# Mutating a minibinder against a bacterial EF-Tu domain

The target is a bacterial translation elongation factor EFTu/EF1A C-terminal domain-containing protein.

Target sequence: MLHVTARIKLFKTEAGGRTSFVRSGYRPNLRFGDLYTEGALTFPDRQQMYPGAEGEVCVTLVHPEYVREHLVVSAHFDLMEGARKVGEGTLLAVPAALQKTEAASGAPVTADVL

Starting binder: MKKYLFVSEFKDKNGEVFDIIDNIVNIPDDVDVDDYAKESKEEWQKEIGDEYGVYFEFIAIEDITDLQ

Backbone model:
């Protein structure tokens, strides 16, 4: 499992969102593009999050390998319950190990320039 | 690939149900869905459920591949 930080918004009930609040342990699907993955939300700064609310959450990804290429800061995802979109979010923080491959590319590589 | 509907019932420490959530999960044909569900529940309970006093059970797992 992998822990990331995100900011999410739950849609208002009248906009098609949930009819009740959620609490830590809420287990929707996260949809990155067309890829569904399982995640769990925990709310460090509140006990409950109501439809229409927005806030920072800790996301625990069960199978981060299925969406690895999407795990970058500012990536957008949908919150899904079955086929129903109940909210959306954006990644705020991702472990540095997932972002390391781009850091070494600043120097030109003369051997492969053909 | 098979498509499954998972239905989860969430309970507090007193056994009172406070949420029921549907998930759509795509699972490769060579993966046993019951093993997948058991592992997923055990990992969640250890990582999150025990800390917050929250428990869930899968109350339905249905192959919906043909339902579109």
């Amino acid at each position: 499992m992998l822990h990331v930080t995100a900011r999410i918004k739950l849609f208002k009930t009248e906009a098609g969102g949930r009819t009740s609040f959620v609490r830590s342990g809420y287990r929707p699907n996260l949809r990155f593009g067309d890829l569904y993955t399982e995640g769990a939300l925990t709310f460090p700064d509140r006990q409950q999050m109501y439809p229409g609310a927005e806030g920072e959450v800790c996301v625990t990804l069960v199978h981060p390998e299925y969406v690895r290429e999407h795990l970058v800061v500012s990536a957008h995802f949908d919150l899904m319950e079955g086929a129903r979109k109940v909210g959306e979010g954006t990644l705020l923080a991702v472990p540095a190990a997932l972002q390391k491959t781009e850091a070494a590319s600043g120097a030109p590589v003369t051997a492969d320039v053909l | 690939m098979k498509k499954y509907l998972f239905v989860s019932e969430f309970k507090d420490k007193n056994g009172e149900v406070f949420d029921i959530i549907d998930n759509i999960v795509n699972i490769p044909d060579d993966v046993d869905v019951d093993d997948y569900a058991k592992e997923s529940k055990e990992e969640w309970q250890k990582e999150i459920g025990d800390e917050y006093g929250v428990y869930f059970e899968f109350i339905a797992i249905e192959d919906i591949t043909d339902l579109q």

All structures and binding effects here are model predictions, and experiments might show something different.

## Design 1: aspartate in place of both Phe18 and Ile48

The starting binder is our first reference, the best design so far. Its strand residue Phe18 rests against target Arg23, and its helix residue Ile48 against target Thr60. Should we expect two aspartates to boost binding?

Result: No, expect a decline. No reliable bound arrangement emerges, so the contacts cannot explain it. Replacing hydrophobic side chains with short, charged ones may cost both packing and fold stability.

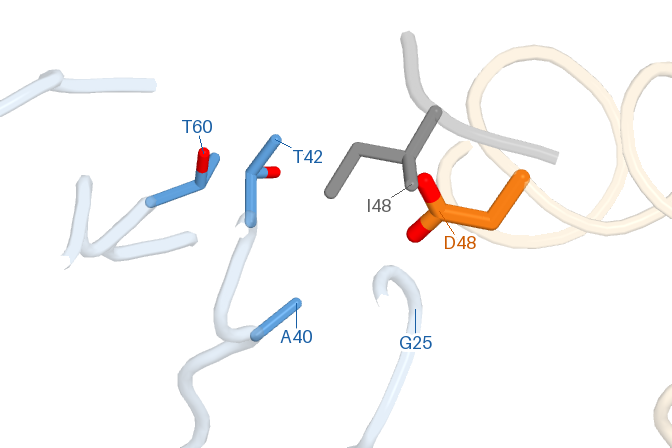
Aspartate in place of Ile48, with target Gly25, Ala40, Thr42 and Thr60; old side chains are gray, new ones orange and target residues blue. Only one of the repeated predictions is pictured each time, with dashes for its possible hydrogen bonds; the text counts only contacts that most of the models share.

## Design 2: glutamine in place of Phe6, isoleucine in place of Val54

The binder's strand residue Phe6 has no lasting target contact, and its loop residue Val54 grazes target Ser24. How does this pair look for binding?

Result: Unremarkable, with predicted binding about unchanged. Gln6 brushes target Glu38, and Ile54 brushes target Arg23, Ser24 and Gly25. Such glancing contacts probably contribute little.

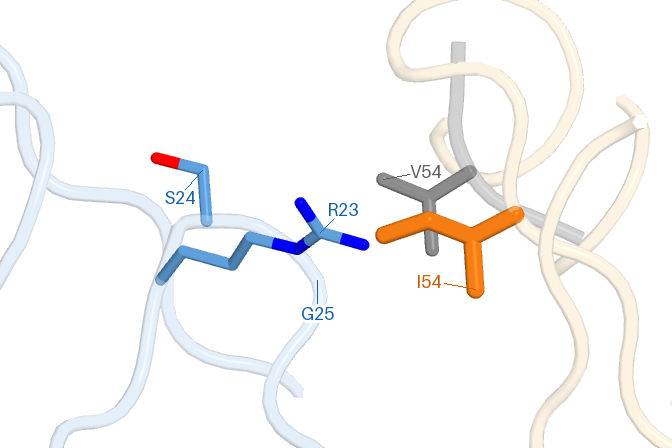
Isoleucine in place of Val54, with target Arg23, Ser24 and Gly25.

## Design 3: tryptophan in place of Asp22, isoleucine in place of Val25

On the binder's second strand, Asp22 forms a backbone-to-backbone hydrogen bond with target Gly82, and Val25 skims target Glu38. Would these larger residues strengthen the grip?

Result: No, predicted binding stays roughly where it was. Trp22 keeps the bond, which uses no side-chain atoms. Ile25 sits more firmly against target Glu38, without evident benefit.

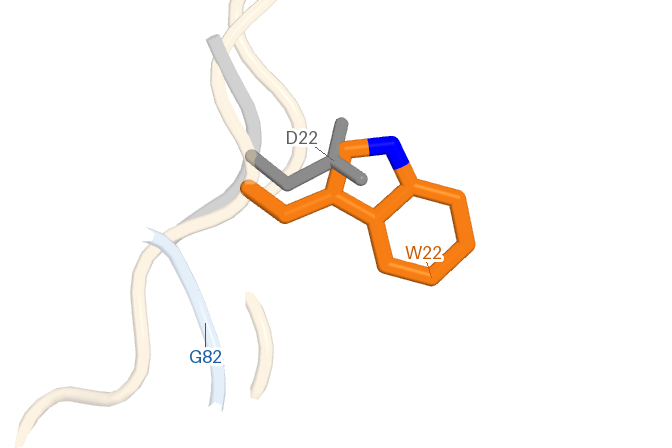
Tryptophan in place of Asp22, with target Gly82.

## Design 4: phenylalanine in place of Ile24, isoleucine in place of Val54

The binder's strand residue Ile24 hydrogen-bonds through its backbone to target Asn29 and lies against target Gly82 and Ala83. Binder Val54 grazes target Ser24. With both mutations, would you call the binder stronger or weaker?

Result: Stronger, by prediction, and this becomes the reference. Phe24 keeps the old contacts and also reaches target Tyr36, while Ile54 remains peripheral. Binder Trp44 gains a hydrogen bond to the target's Gly25 backbone, and binder Asn23 loses one to target Asn29. The ring's wider coverage is the likelier cause, since design 2 gains nothing with Ile54, but neither mutation is tested alone.

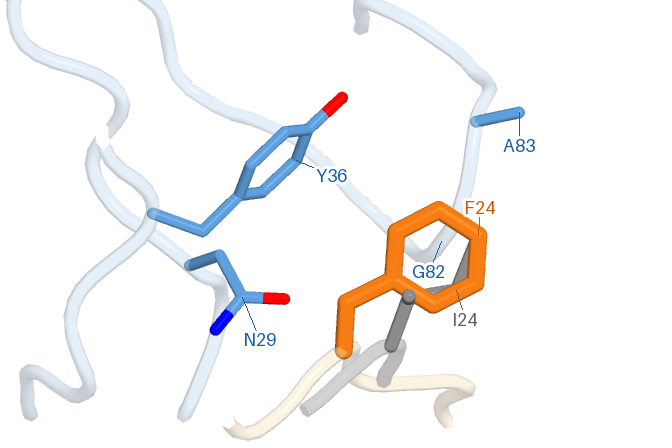
Phenylalanine in place of Ile24, with target Asn29, Tyr36, Gly82 and Ala83.

## Design 5: alanine in place of Phe10, threonine in place of Ile21

On the binder's strands, Phe10 leans on target Arg27, and Ile21 on target Tyr26 and Glu81. Should we expect these smaller residues to boost binding?

Result: No, a decline is predicted. Ala10 makes no lasting contact, and Thr21 only brushes target Arg27. Binder Asp19 loses its salt bridge to target Arg18, and binder Trp44 trades target Gly25 for Glu38, Gly39 and Val62. Removing hydrophobic bulk seems to unsettle the surrounding interface.

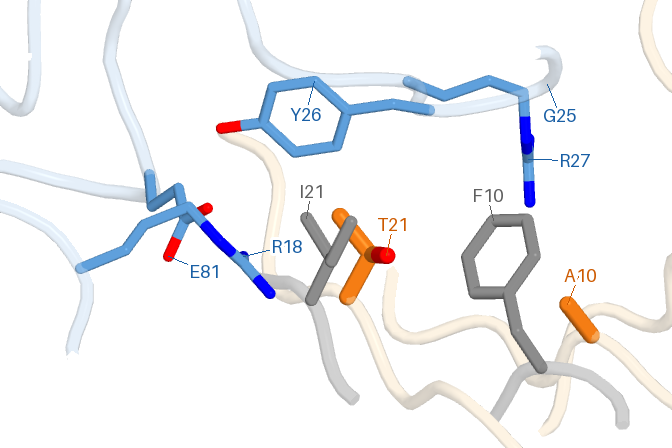
Threonine in place of Ile21 and alanine in place of Phe10, with target Arg18, Gly25, Tyr26, Arg27 and Glu81.

## Design 6: glutamate in place of Asn23, valine in place of Glu43

The binder's strand residue Asn23 hydrogen-bonds to the target's Arg27 backbone and contacts target Asn29. Its helix residue Glu43 touches target Met1. How does this pair look for binding?

Result: Unremarkable; computed binding hardly moves. Glu23 exchanges the hydrogen bond for a salt bridge with target Arg27, and Val43 adds contact with target Val62. The salt bridge may only repay the lost bond and the cost of shedding water.

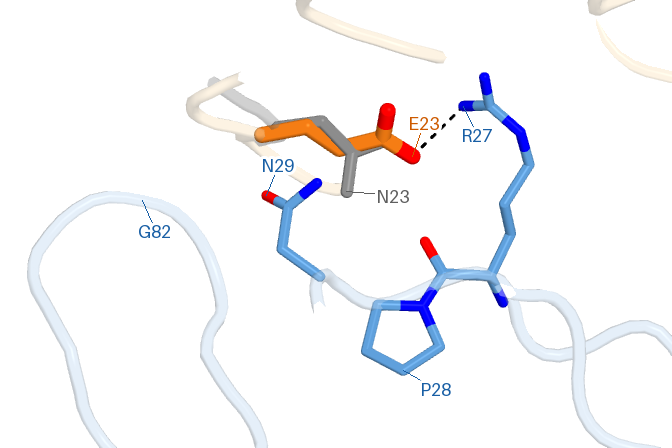
Glutamate in place of Asn23, with target Arg27, Pro28, Asn29 and Gly82.

## Design 7: tyrosine in place of Met1

The binder's terminal Met1 lightly touches target Tyr66. Would tyrosine strengthen the grip?

Result: No, modelled binding stays about level. The ring settles against target Leu35 instead. A chain end is often mobile, which may limit what its contacts are worth.

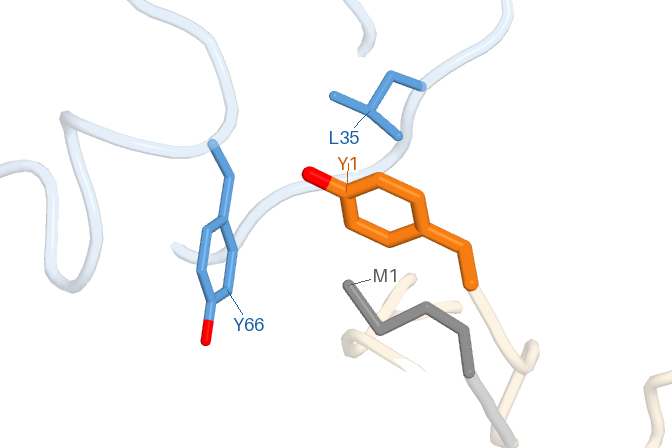
Tyrosine in place of binder Met1, with target Leu35 and Tyr66.

## Design 8: glycine in place of Asn23, tyrosine in place of Trp44

Binder Asn23 still engages the target's Arg27 backbone and Asn29. In the binder's helix, Trp44 lies against target Gly25 and Arg27, hydrogen-bonding to the Gly25 backbone. Would these mutations make a stronger or weaker binder?

Result: Stronger in the prediction, giving a new reference. Tyr44 preserves those interactions and adds target Ala40, while Gly23 only skims target Asn29 and Gly82. Binder Ile54 closes on target Gly25, and binder Phe58 on target Arg27. The smaller residues may let the surfaces fit more closely, though their contributions cannot be separated.

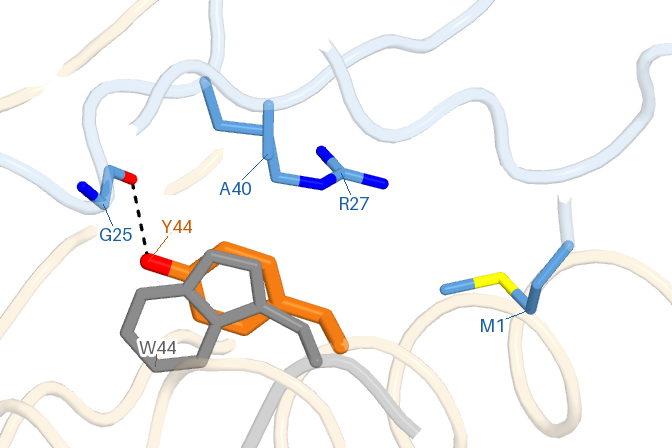
Tyrosine in place of Trp44, with target Met1, Gly25, Arg27 and Ala40.

## Design 9: threonine in place of both Gly23 and Tyr44

Binder Gly23 makes only faint contacts, while binder Tyr44 spans target Gly25, Arg27 and Ala40. Should we expect two threonines to boost binding?

Result: No, expect weaker binding. Thr23 meets target Pro28 and Asn29. Thr44 hydrogen-bonds to target Arg27 but loses Gly25 and Ala40. Threonine is probably too short to replace the ring, although crowding at binder position 23 could also matter.

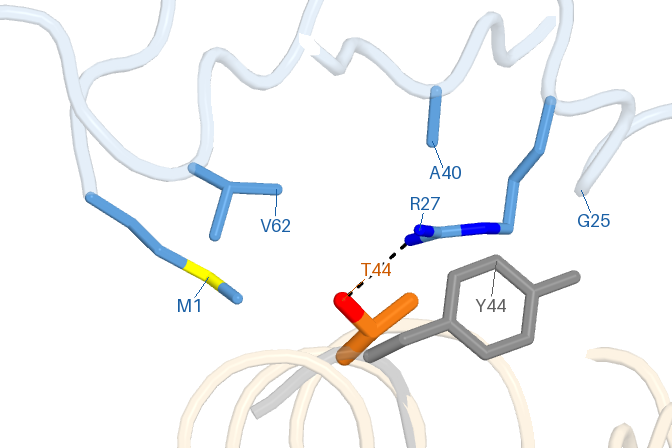
Threonine in place of Tyr44, with target Met1, Gly25, Arg27, Ala40 and Val62.

## Design 10: tryptophan in place of Phe10

Phe10, on the binder's first strand, rests against target Arg27. How does tryptophan look for binding?

Result: Promising: predicted binding improves, and this becomes the reference. Trp10 has the same partner, so no new contact explains the gain. Its broader, electron-rich ring plausibly offers arginine better packing and a stronger cation–π interaction.

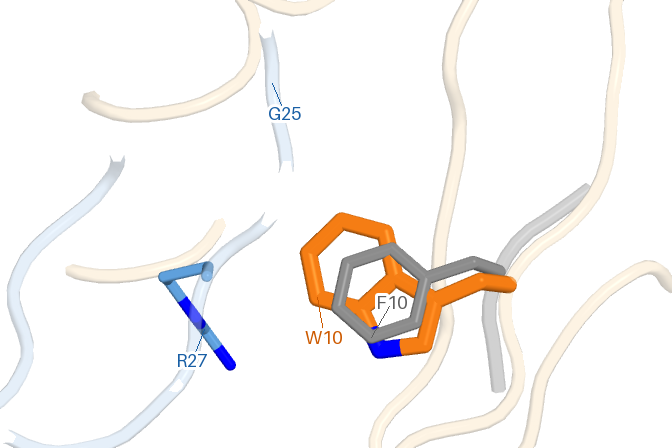
Tryptophan in place of Phe10, with target Gly25 and Arg27.

## Design 11: tyrosine in place of Asp22, leucine in place of Tyr44

Binder Asp22 pairs with the target's Gly82 backbone. Binder Tyr44 bonds to the target's Gly25 backbone and touches Arg27 and Ala40. Would these mutations strengthen the grip?

Result: No, the predicted grip is far weaker. Tyr22 keeps the backbone bond. Leu44 contacts target Met1, Arg27 and Val62, but loses Gly25 and Ala40, and binder Ser40 loses a hydrogen bond to target Arg27. Leucine is the likelier cause, since design 3 tolerates an aromatic residue at position 22.

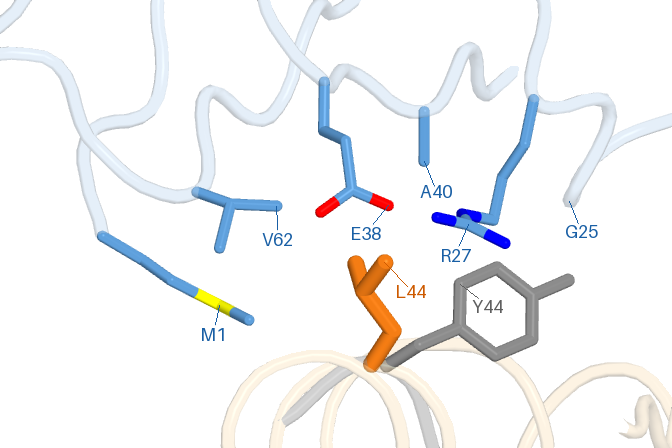
Leucine in place of Tyr44, with target Met1, Gly25, Arg27, Glu38, Ala40 and Val62.

## Design 12: tyrosine in place of Trp10, leucine in place of Tyr44

Binder Trp10 and Tyr44 both lie against target Arg27, with Tyr44 also engaging target Gly25 and Ala40. Would this pair make a stronger or weaker binder?

Result: Much weaker, as modelled. Tyr10 adds hydrogen bonds to target Arg27, but Leu44 again misses target Gly25 and Ala40. Two large declines sharing leucine suggest that position 44 needs a ring able to donate a hydrogen bond, though losing Trp10 may contribute here.

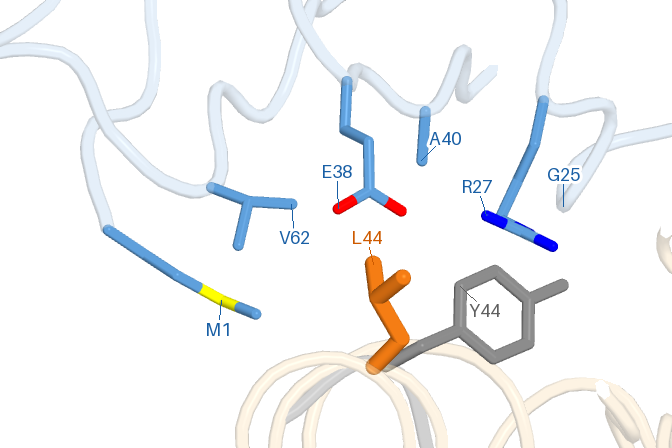
Leucine in place of Tyr44, with target Met1, Gly25, Arg27, Glu38, Ala40 and Val62.

## Design 13: leucine in place of Asn26

The binder's strand residue Asn26 touches target Leu35 and hydrogen-bonds to the target's Tyr36 backbone, partly through its own backbone. Should we expect leucine to boost binding?

Result: No, expect a steep decline. Leu26 still touches target Leu35, but the hydrogen bonds vanish, including the backbone pairing. Binder Met1 also loses target Tyr66, and binder Lys3 loses target Tyr36. Asparagine's amide probably holds this end of the strand in position, which leucine cannot do.

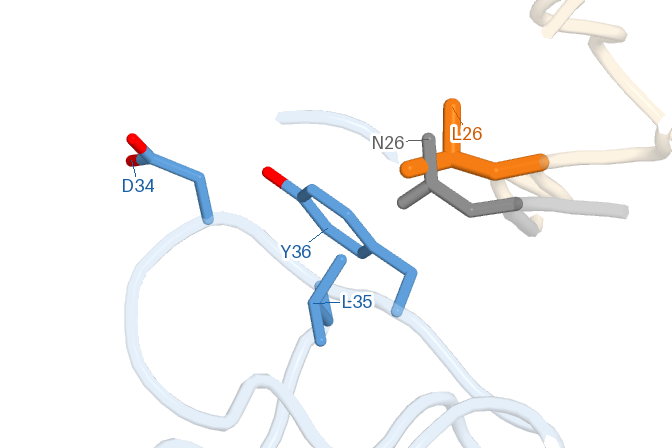
Leucine in place of Asn26, with target Asp34, Leu35 and Tyr36.

## Design 14: alanine in place of Glu43, leucine in place of Phe58

The binder's helix residue Glu43 lies against target Met1, and its third-strand Phe58 grazes target Arg27 and Glu38. How does this pair look for binding?

Result: Promising, with better predicted binding, so the reference moves here. Ala43 just brushes target Met1, Leu58 has no lasting target contact, and binder Ile48 gains contact with target Thr60. These changes hardly explain the improvement. Alanine may stabilize the helix, or leucine may ease crowding.

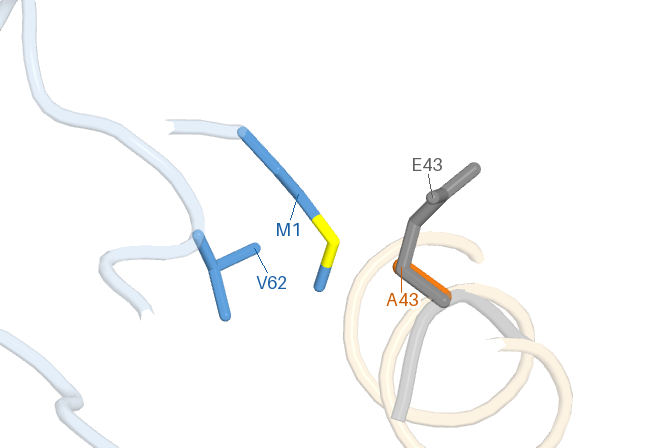
Alanine in place of Glu43, with target Met1 and Val62.

## Design 15: glycine in place of Asp22, threonine in place of Ile27

Binder Asp22 pairs with the target's Gly82 backbone, while binder Ile27, further along the strand, has no lasting target contact. Would these mutations strengthen the grip?

Result: No, the computed grip weakens sharply. Gly22 retains the bond, Thr27 grazes target Tyr66, and binder Met1 loses that tyrosine. Such modest shifts leave the decline unexplained. Glycine may loosen the strand, or threonine may weaken the binder's hydrophobic core.

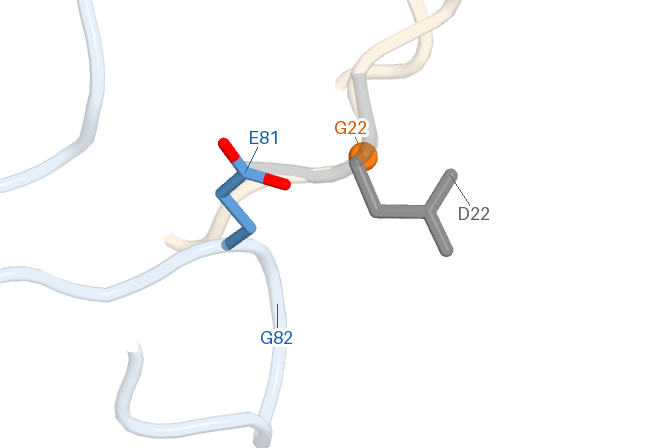
Glycine in place of Asp22, with target Glu81 and Gly82.

## Design 16: leucine in place of Val25

The binder's strand residue Val25 lightly touches target Asn29, Tyr36 and Glu38. With leucine there, would you call the binder stronger or weaker?

Result: Far weaker, by prediction, although Leu25 presses against target Thr37 and Glu38. Isoleucine is tolerated in design 3, albeit in a different background, so shape may matter more than size. Valine and isoleucine branch next to the backbone and favor strands, whereas leucine may distort this one.

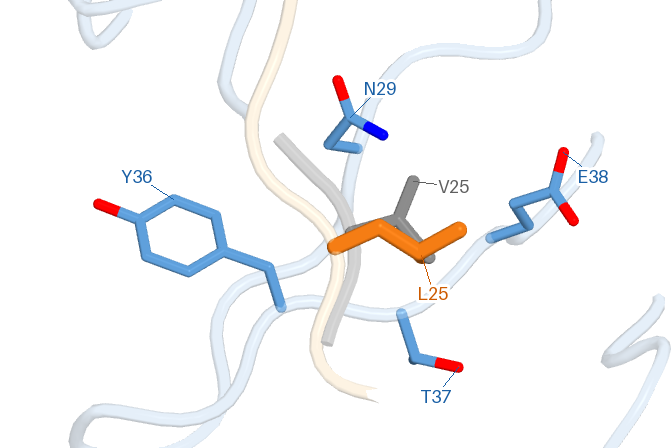
Leucine in place of Val25, with target Asn29, Tyr36, Thr37 and Glu38.

## The final design

Design 14 is the best overall, predicted to bind far better than the start, with a confidently modelled interface. It carries Trp10, Gly23, Phe24, Ala43, Tyr44, Ile54 and Leu58.

Final binder: MKKYLFVSEWKDKNGEVFDIIDGFVNIPDDVDVDDYAKESKEAYQKEIGDEYGIYFELIAIEDITDLQ

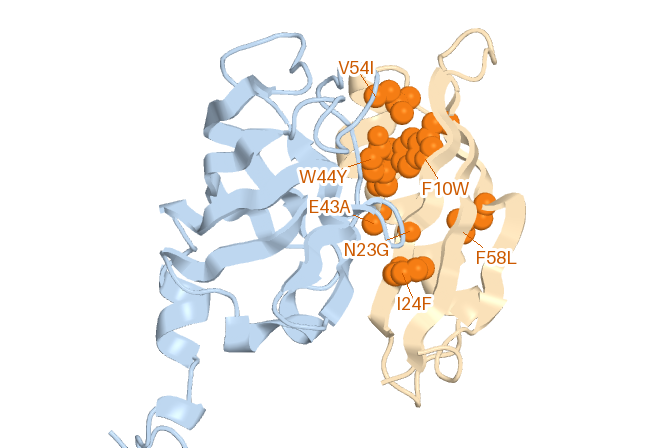
The final complex, with the target pale blue, the binder pale orange and side chains that differ from the start as orange spheres.

## What this target wants from a binder

The predictions favor aromatic rings around target Arg27, supplied by binder Trp10, Tyr44 and Phe56. At position 44, they favor a ring that also hydrogen-bonds to the target's Gly25 backbone, and designs with leucine or threonine there do worse.

They also favor a well-ordered binder strand, with position 22 bonded to target Gly82, Phe24 covering target Tyr36, Gly82 and Ala83, and Asn26 bonded to the target's Tyr36 backbone. Position 25 appears to suit valine or isoleucine. The best design also keeps hydrophobic Ile21 against target Tyr26 and Glu81, Ile48 against target Thr60, and Asp19 in a salt bridge with target Arg18.

The predictions argue against leucine at binder position 25 or 26. Less certainly, because the mutations come in pairs, they discourage small or polar replacements at 10, 18, 21, 27 and 48, and glycine at 22. Extra contacts alone do not reliably improve predicted binding, and the best design has small residues at 23 and 43.